# Side-chain substitutions in a minibinder against a hemerythrin-like protein

The target was a hemerythrin-like domain-containing protein from *Spirilliplanes yamanashiensis*.

Target sequence: MSVTKPLHDEHQGLLPHIEALRAAAEAAEGDGGGLRRALDDVLEFLHHHLIPHAQAEDAVLYPVVERAMGAPGATATMRRDHDEVVELTRQLQQVRDALDGPPTPEQRRSGQRLLYGLYAIIRLHFAKEEEVYLLILDAELTADAAAAMFAAMHAGAQRGAQTGAAG

Starting binder sequence: SEKIREKIQKVLAKQAKKIVEEILEDLSNSSDFSGNDQLDELGFVFRILARHFDFSDDEVKEMKKFFKSLKKYVKEKKKKKKK

Every structure and outcome described here came from computation rather than from an assay.

## Round 1: E41→R

E41→R, in the binder's second helix, left predicted affinity about the same. The glutamate had packed against target R113. Arginine kept that contact, reached target R109 and hydrogen-bonded to target Q112, but it also put a positive charge beside R109, which may have offset the gains. The starting design remained the incumbent, the best so far.

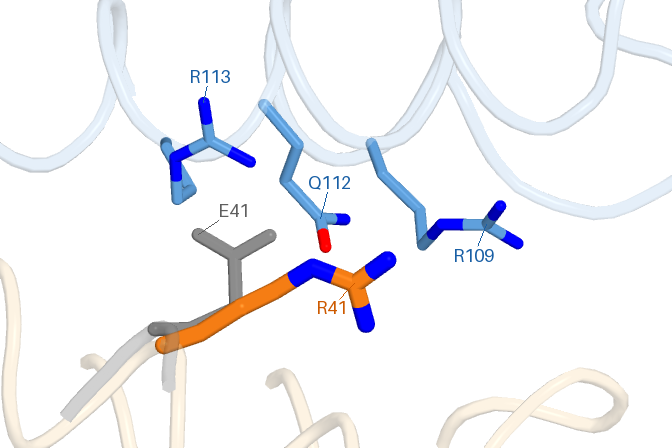
E41→R is shown with target R109, Q112 and R113, with the old side chain in gray, the new one in orange and target residues in blue. Dashes in these pictures mark polar contacts in a single prediction; only those that persist from model to model count as bonds in the text.

## Round 2: L27→H

L27→H, in the first helix, was predicted to be harmless. Leucine had rested against target Y116, whereas the more polar histidine only grazed target E29, Q112 and Y116. The leucine's packing apparently contributed little. With nothing gained, the incumbent stayed.

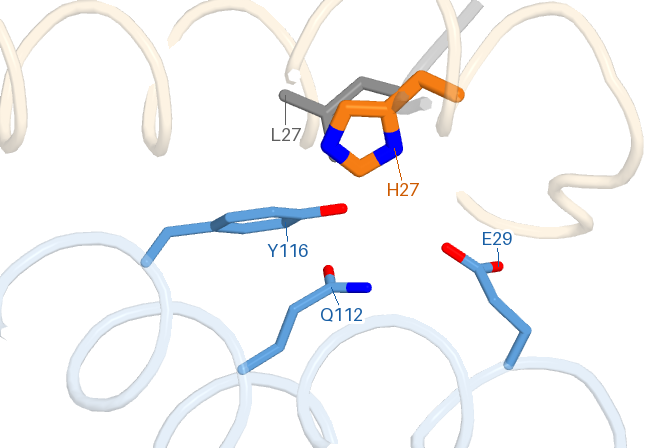
L27→H is shown with target E29, Q112 and Y116.

## Round 3: D26→Y + L27→V

Computed binding went down sharply with D26→Y + L27→V, and the pair was discarded. Binder D26, in the first helix, had formed a salt bridge with target R22 and a hydrogen bond to target Y116, the ring that L27 also touched. The variant could not be placed reliably on the target. Replacing a small acid with a bulky ring was a plausible cause, although valine's share could not be separated.

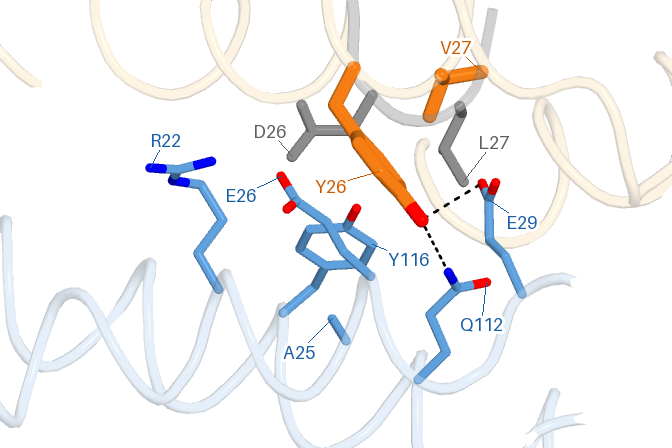
D26→Y + L27→V is shown with target R22, A25, E26, E29, Q112 and Y116.

## Round 4: D32→E

D32→E, in the loop between the helices, made no appreciable difference to predicted binding. Aspartate had touched target G30 and hydrogen-bonded to its backbone. The longer glutamate kept only the packing, suggesting that the bond was dispensable. The substitution was not retained.

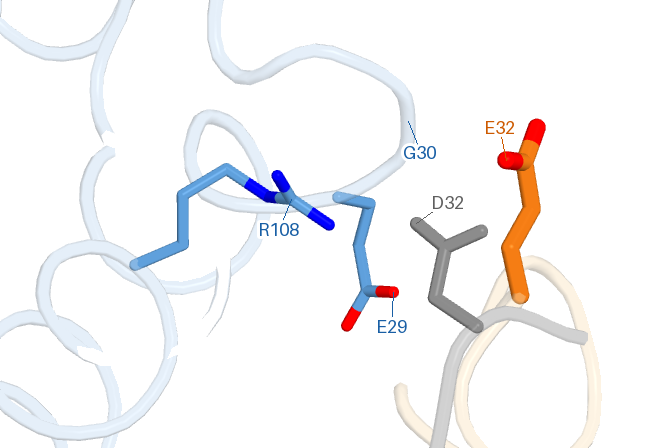
D32→E is shown with target E29, G30 and R108.

## Round 5: K18→D + D40→Y

K18→D + D40→Y was predicted to weaken binding and was dropped. Binder K18, in the first helix, had sat near the like charge of target R123, but aspartate scarcely reached that arginine and formed no salt bridge. In the second helix, both D40 and its tyrosine replacement merely brushed target R113. These contacts did not explain the decline.

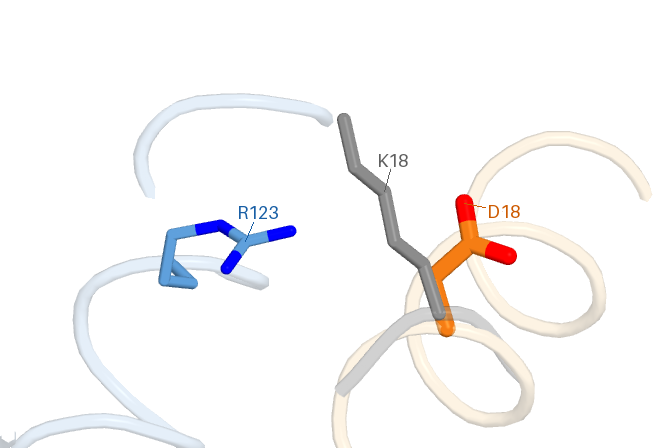
K18→D is shown with target R123.

## Round 6: D26→L

Predicted affinity fell with D26→L, so the incumbent stood. Leucine packed against target R22, E26 and Y116 and removed the charge repulsion with target E26, but it could form neither the salt bridge to R22 nor the hydrogen bond to Y116. Those polar bonds seemed to be worth more than the added packing, although distant contacts shifted too, including a lost hydrogen bond between binder H52 and target D81.

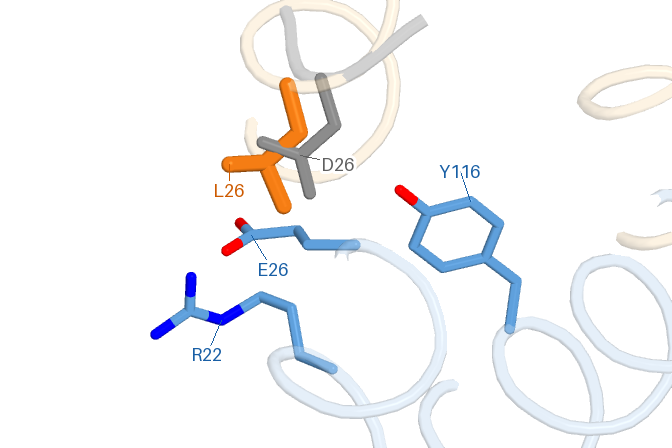
D26→L is shown with target R22, E26 and Y116.

## Round 7: E41→I

E41→I was predicted to strengthen binding, and this variant became the incumbent. Where glutamate had packed on target R113 alone, isoleucine packed on both Q112 and R113. Binder D26 also gained packing against target Y116, and binder F44 against target L88. Long polar side chains have hydrocarbon stems that can support a nonpolar neighbor. Since reversing the charge here had changed little, the site probably favored compact hydrophobic packing over either charge.

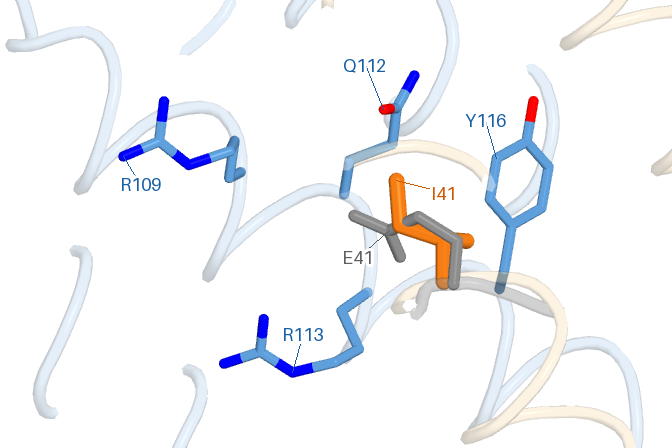
E41→I is shown with target R109, Q112, R113 and Y116.

## Round 8: D26→E + D32→P

Against the new incumbent, D26→E + D32→P was predicted to be harmful and was set aside. Glutamate at binder position 26 preserved the bonds to target R22 and Y116 but lost packing on target E26 and Y116. In the incumbent, binder D32 had formed a salt bridge with target R108; proline gave this up and lay against target E29. Either the longer acid or the stiffer, uncharged loop could have been responsible.

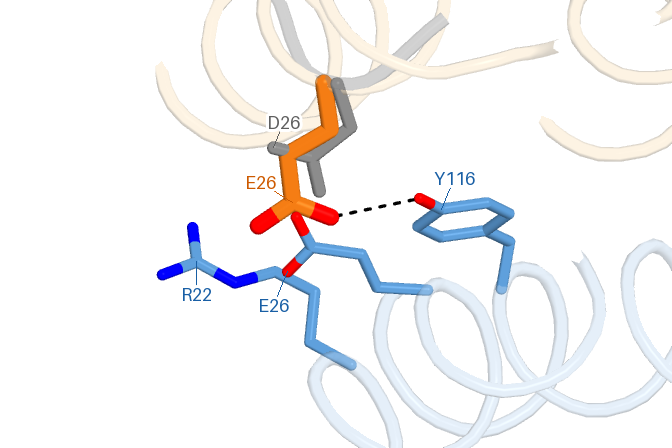
D26→E is shown with target R22, E26 and Y116.

## Round 9: K7→R + E22→V

Computed binding held steady with K7→R + E22→V, both in the first helix. Arginine lost the lysine's hydrogen bond to the backbone of target E131 and its packing on target V132. Valine surrendered salt bridges to target R22 and R123 and a hydrogen bond to target Y119, but packed on R22 and Y119. Binder I23 also met Y119, so nonpolar contact may have compensated. Neither substitution was kept.

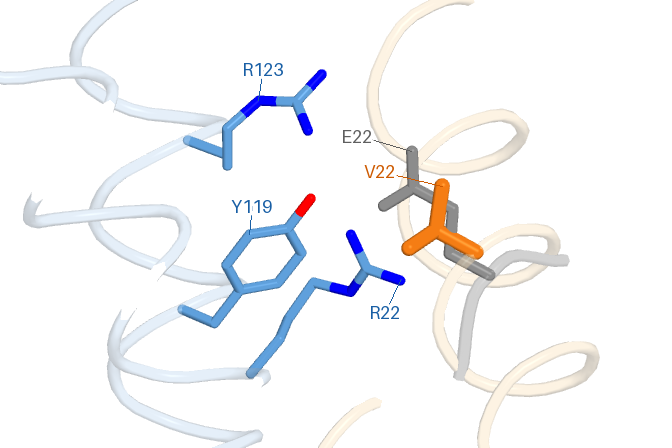
E22→V is shown with target R22, Y119 and R123.

## Round 10: E25→S + I48→L

E25→S + I48→L was predicted to be neutral and was not adopted. Binder E25, in the first helix, had hardly touched target R22, and serine made no lasting contact. In the second helix, leucine preserved the isoleucine's packing on target G117 and I121 and added target E84. The two similarly sized hydrophobic residues appeared to serve equally well.

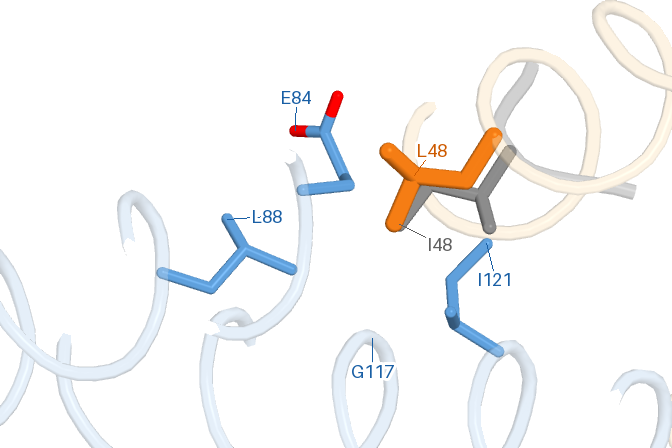
I48→L is shown with target E84, L88, G117 and I121.

## Round 11: V11→L + I19→R

Predicted affinity fell steeply with V11→L + I19→R, and the incumbent was retained. Along the first helix, V11 had packed on target A127 and E131, and I19 on target Y119, A120 and R123. The variant had no dependable bound arrangement. Arginine may have forced a long, positive side chain into a snug site beside R123, but crowding by the larger leucine was also possible.

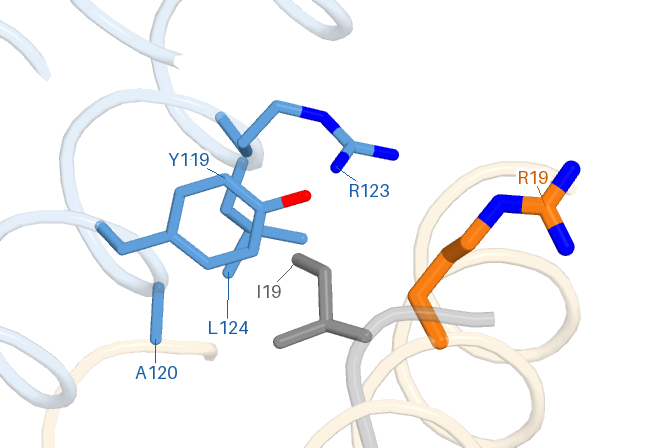
I19→R is shown with target Y119, A120, R123 and L124, with the variant laid onto the earlier design's pose.

## Round 12: S30→D

S30→D, at the end of the first helix, left computed binding essentially unchanged. Serine and aspartate both barely reached target E29, so the added charge probably had little to act on. Binder F33 gained contact with E29, but the incumbent stayed.

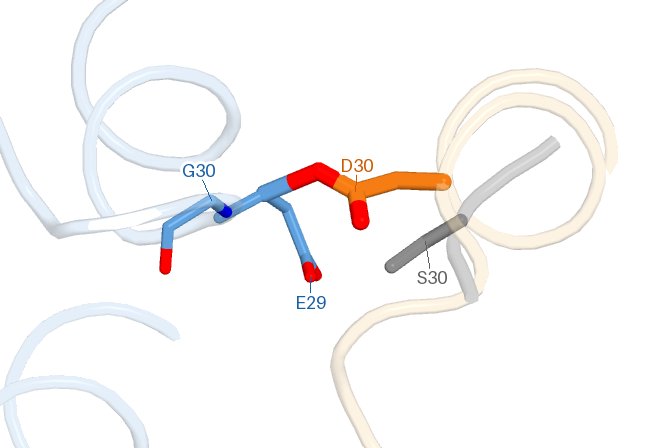
S30→D is shown with target E29 and G30.

## Round 13: Q15→E + D37→E

Computed binding went up with Q15→E + D37→E, and both were carried forward alongside I41. In the first helix, Q15 had hydrogen-bonded to target R123 and packed on A127. Glutamate formed a salt bridge with R123 and packed on R123, L124 and A127, despite lying near the negative target E131. In the second helix, E37 kept the aspartate's packing and salt bridge with target R109. Binder loop residues 31 to 33 gained contacts with target E29, while I41 lost R113. The new salt bridge was an attractive explanation, but neither substitution was tested alone.

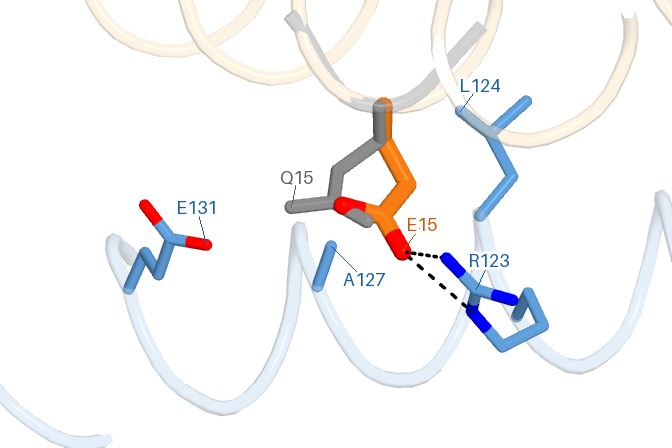
Q15→E is shown with target R123, L124, A127 and E131.

## Round 14: I48→L

On its own, I48→L was predicted to be harmless. Leucine again added target E84 to the existing contacts with G117 and I121. The extra contact brought no evident benefit, and isoleucine was kept.

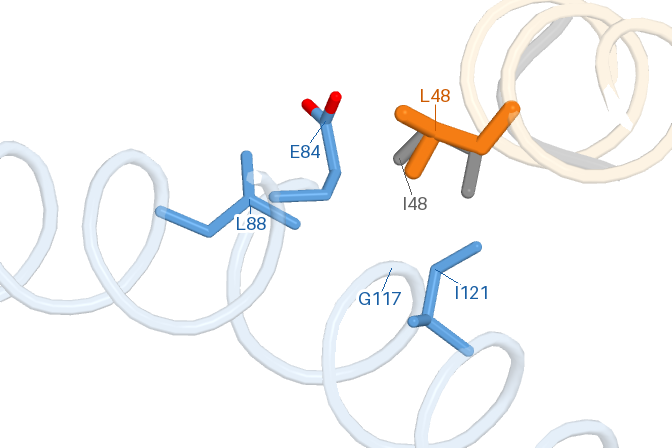
I48→L is shown with target E84, L88, G117 and I121.

## Round 15: F33→L

Predicted affinity hardly moved with the loop substitution F33→L. Phenylalanine had packed against target E29, R108, R109 and Q112, whereas the smaller leucine only skimmed E29 and Q112. Hydrogen bonds from binder S31 and D32 to E29 vanished as well. This loop apparently mattered less than its contacts implied, and the incumbent was unchanged.

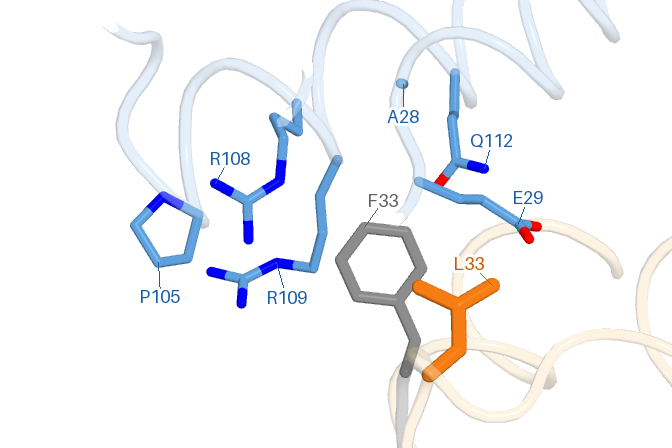
F33→L is shown with target A28, E29, P105, R108, R109 and Q112.

## Round 16: V11→K + S30→D

V11→K + S30→D was predicted to weaken binding and was not kept. Lysine formed a salt bridge with target E131 but lost the valine's packing on A127. Binder I8 lost target K128 and V132, and binder L12 shifted from target L124 to A127 and E131, suggesting that the helix had been displaced. Aspartate replaced the serine's hydrogen bond to target E26 with a like-charge encounter. S30→D had been neutral earlier, but before that bond existed, so either substitution could have contributed.

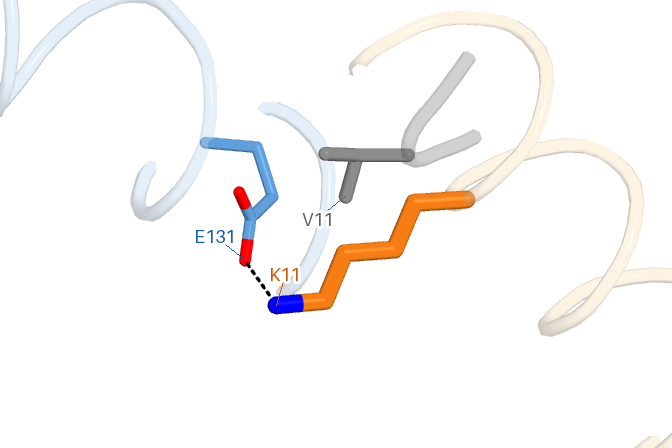
V11→K is shown with target E131, with the old binder laid onto the new pose.

## The final design

The best design came from round 13 and carried Q15→E + D37→E + E41→I. Its interface was modelled with confidence, and its predicted binding was far stronger than that of the starting design.

Final sequence: SEKIREKIQKVLAKEAKKIVEEILEDLSNSSDFSGNEQLDILGFVFRILARHFDFSDDEVKEMKKFFKSLKKYVKEKKKKKKK

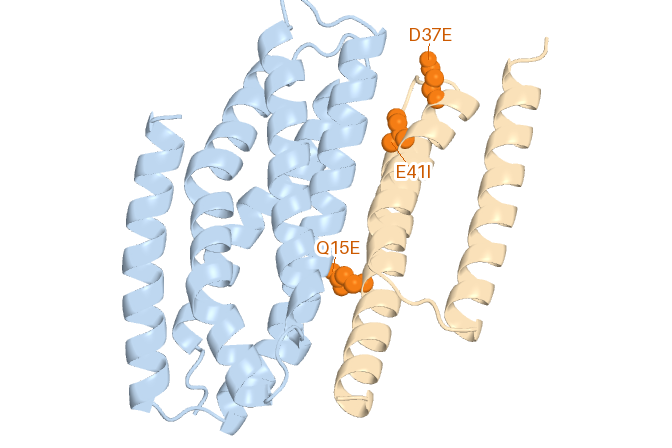
The whole final complex is shown with the target in pale blue, the binder in pale orange and the side chains that differ from the start as orange spheres.

## What the predictions favored

The predictions favored a hydrophobic binder face laid along the target helix running from R109 to V132. Binder I8, V11, L12, I19 and I23 supplied it from the first helix, and I41, F44, V45, I48 and L49 from the second, although most were never varied. Isoleucine at 41, beside target Q112 and Y116, gave the only gain traceable to one substitution, and position 48 accepted isoleucine or leucine.

Around that face, the predictions favored acids opposite target arginines: aspartate at binder position 26 for R22, and glutamates at 15 and 37, tested together, for R123 and R109. Binder positions 22, 27 and 33 were more forgiving.

The changes to avoid were replacing binder D26 and, on the evidence of paired substitutions only, enlarging or charging V11 and I19. A new salt bridge did not guarantee better predicted binding when the surrounding packing was lost.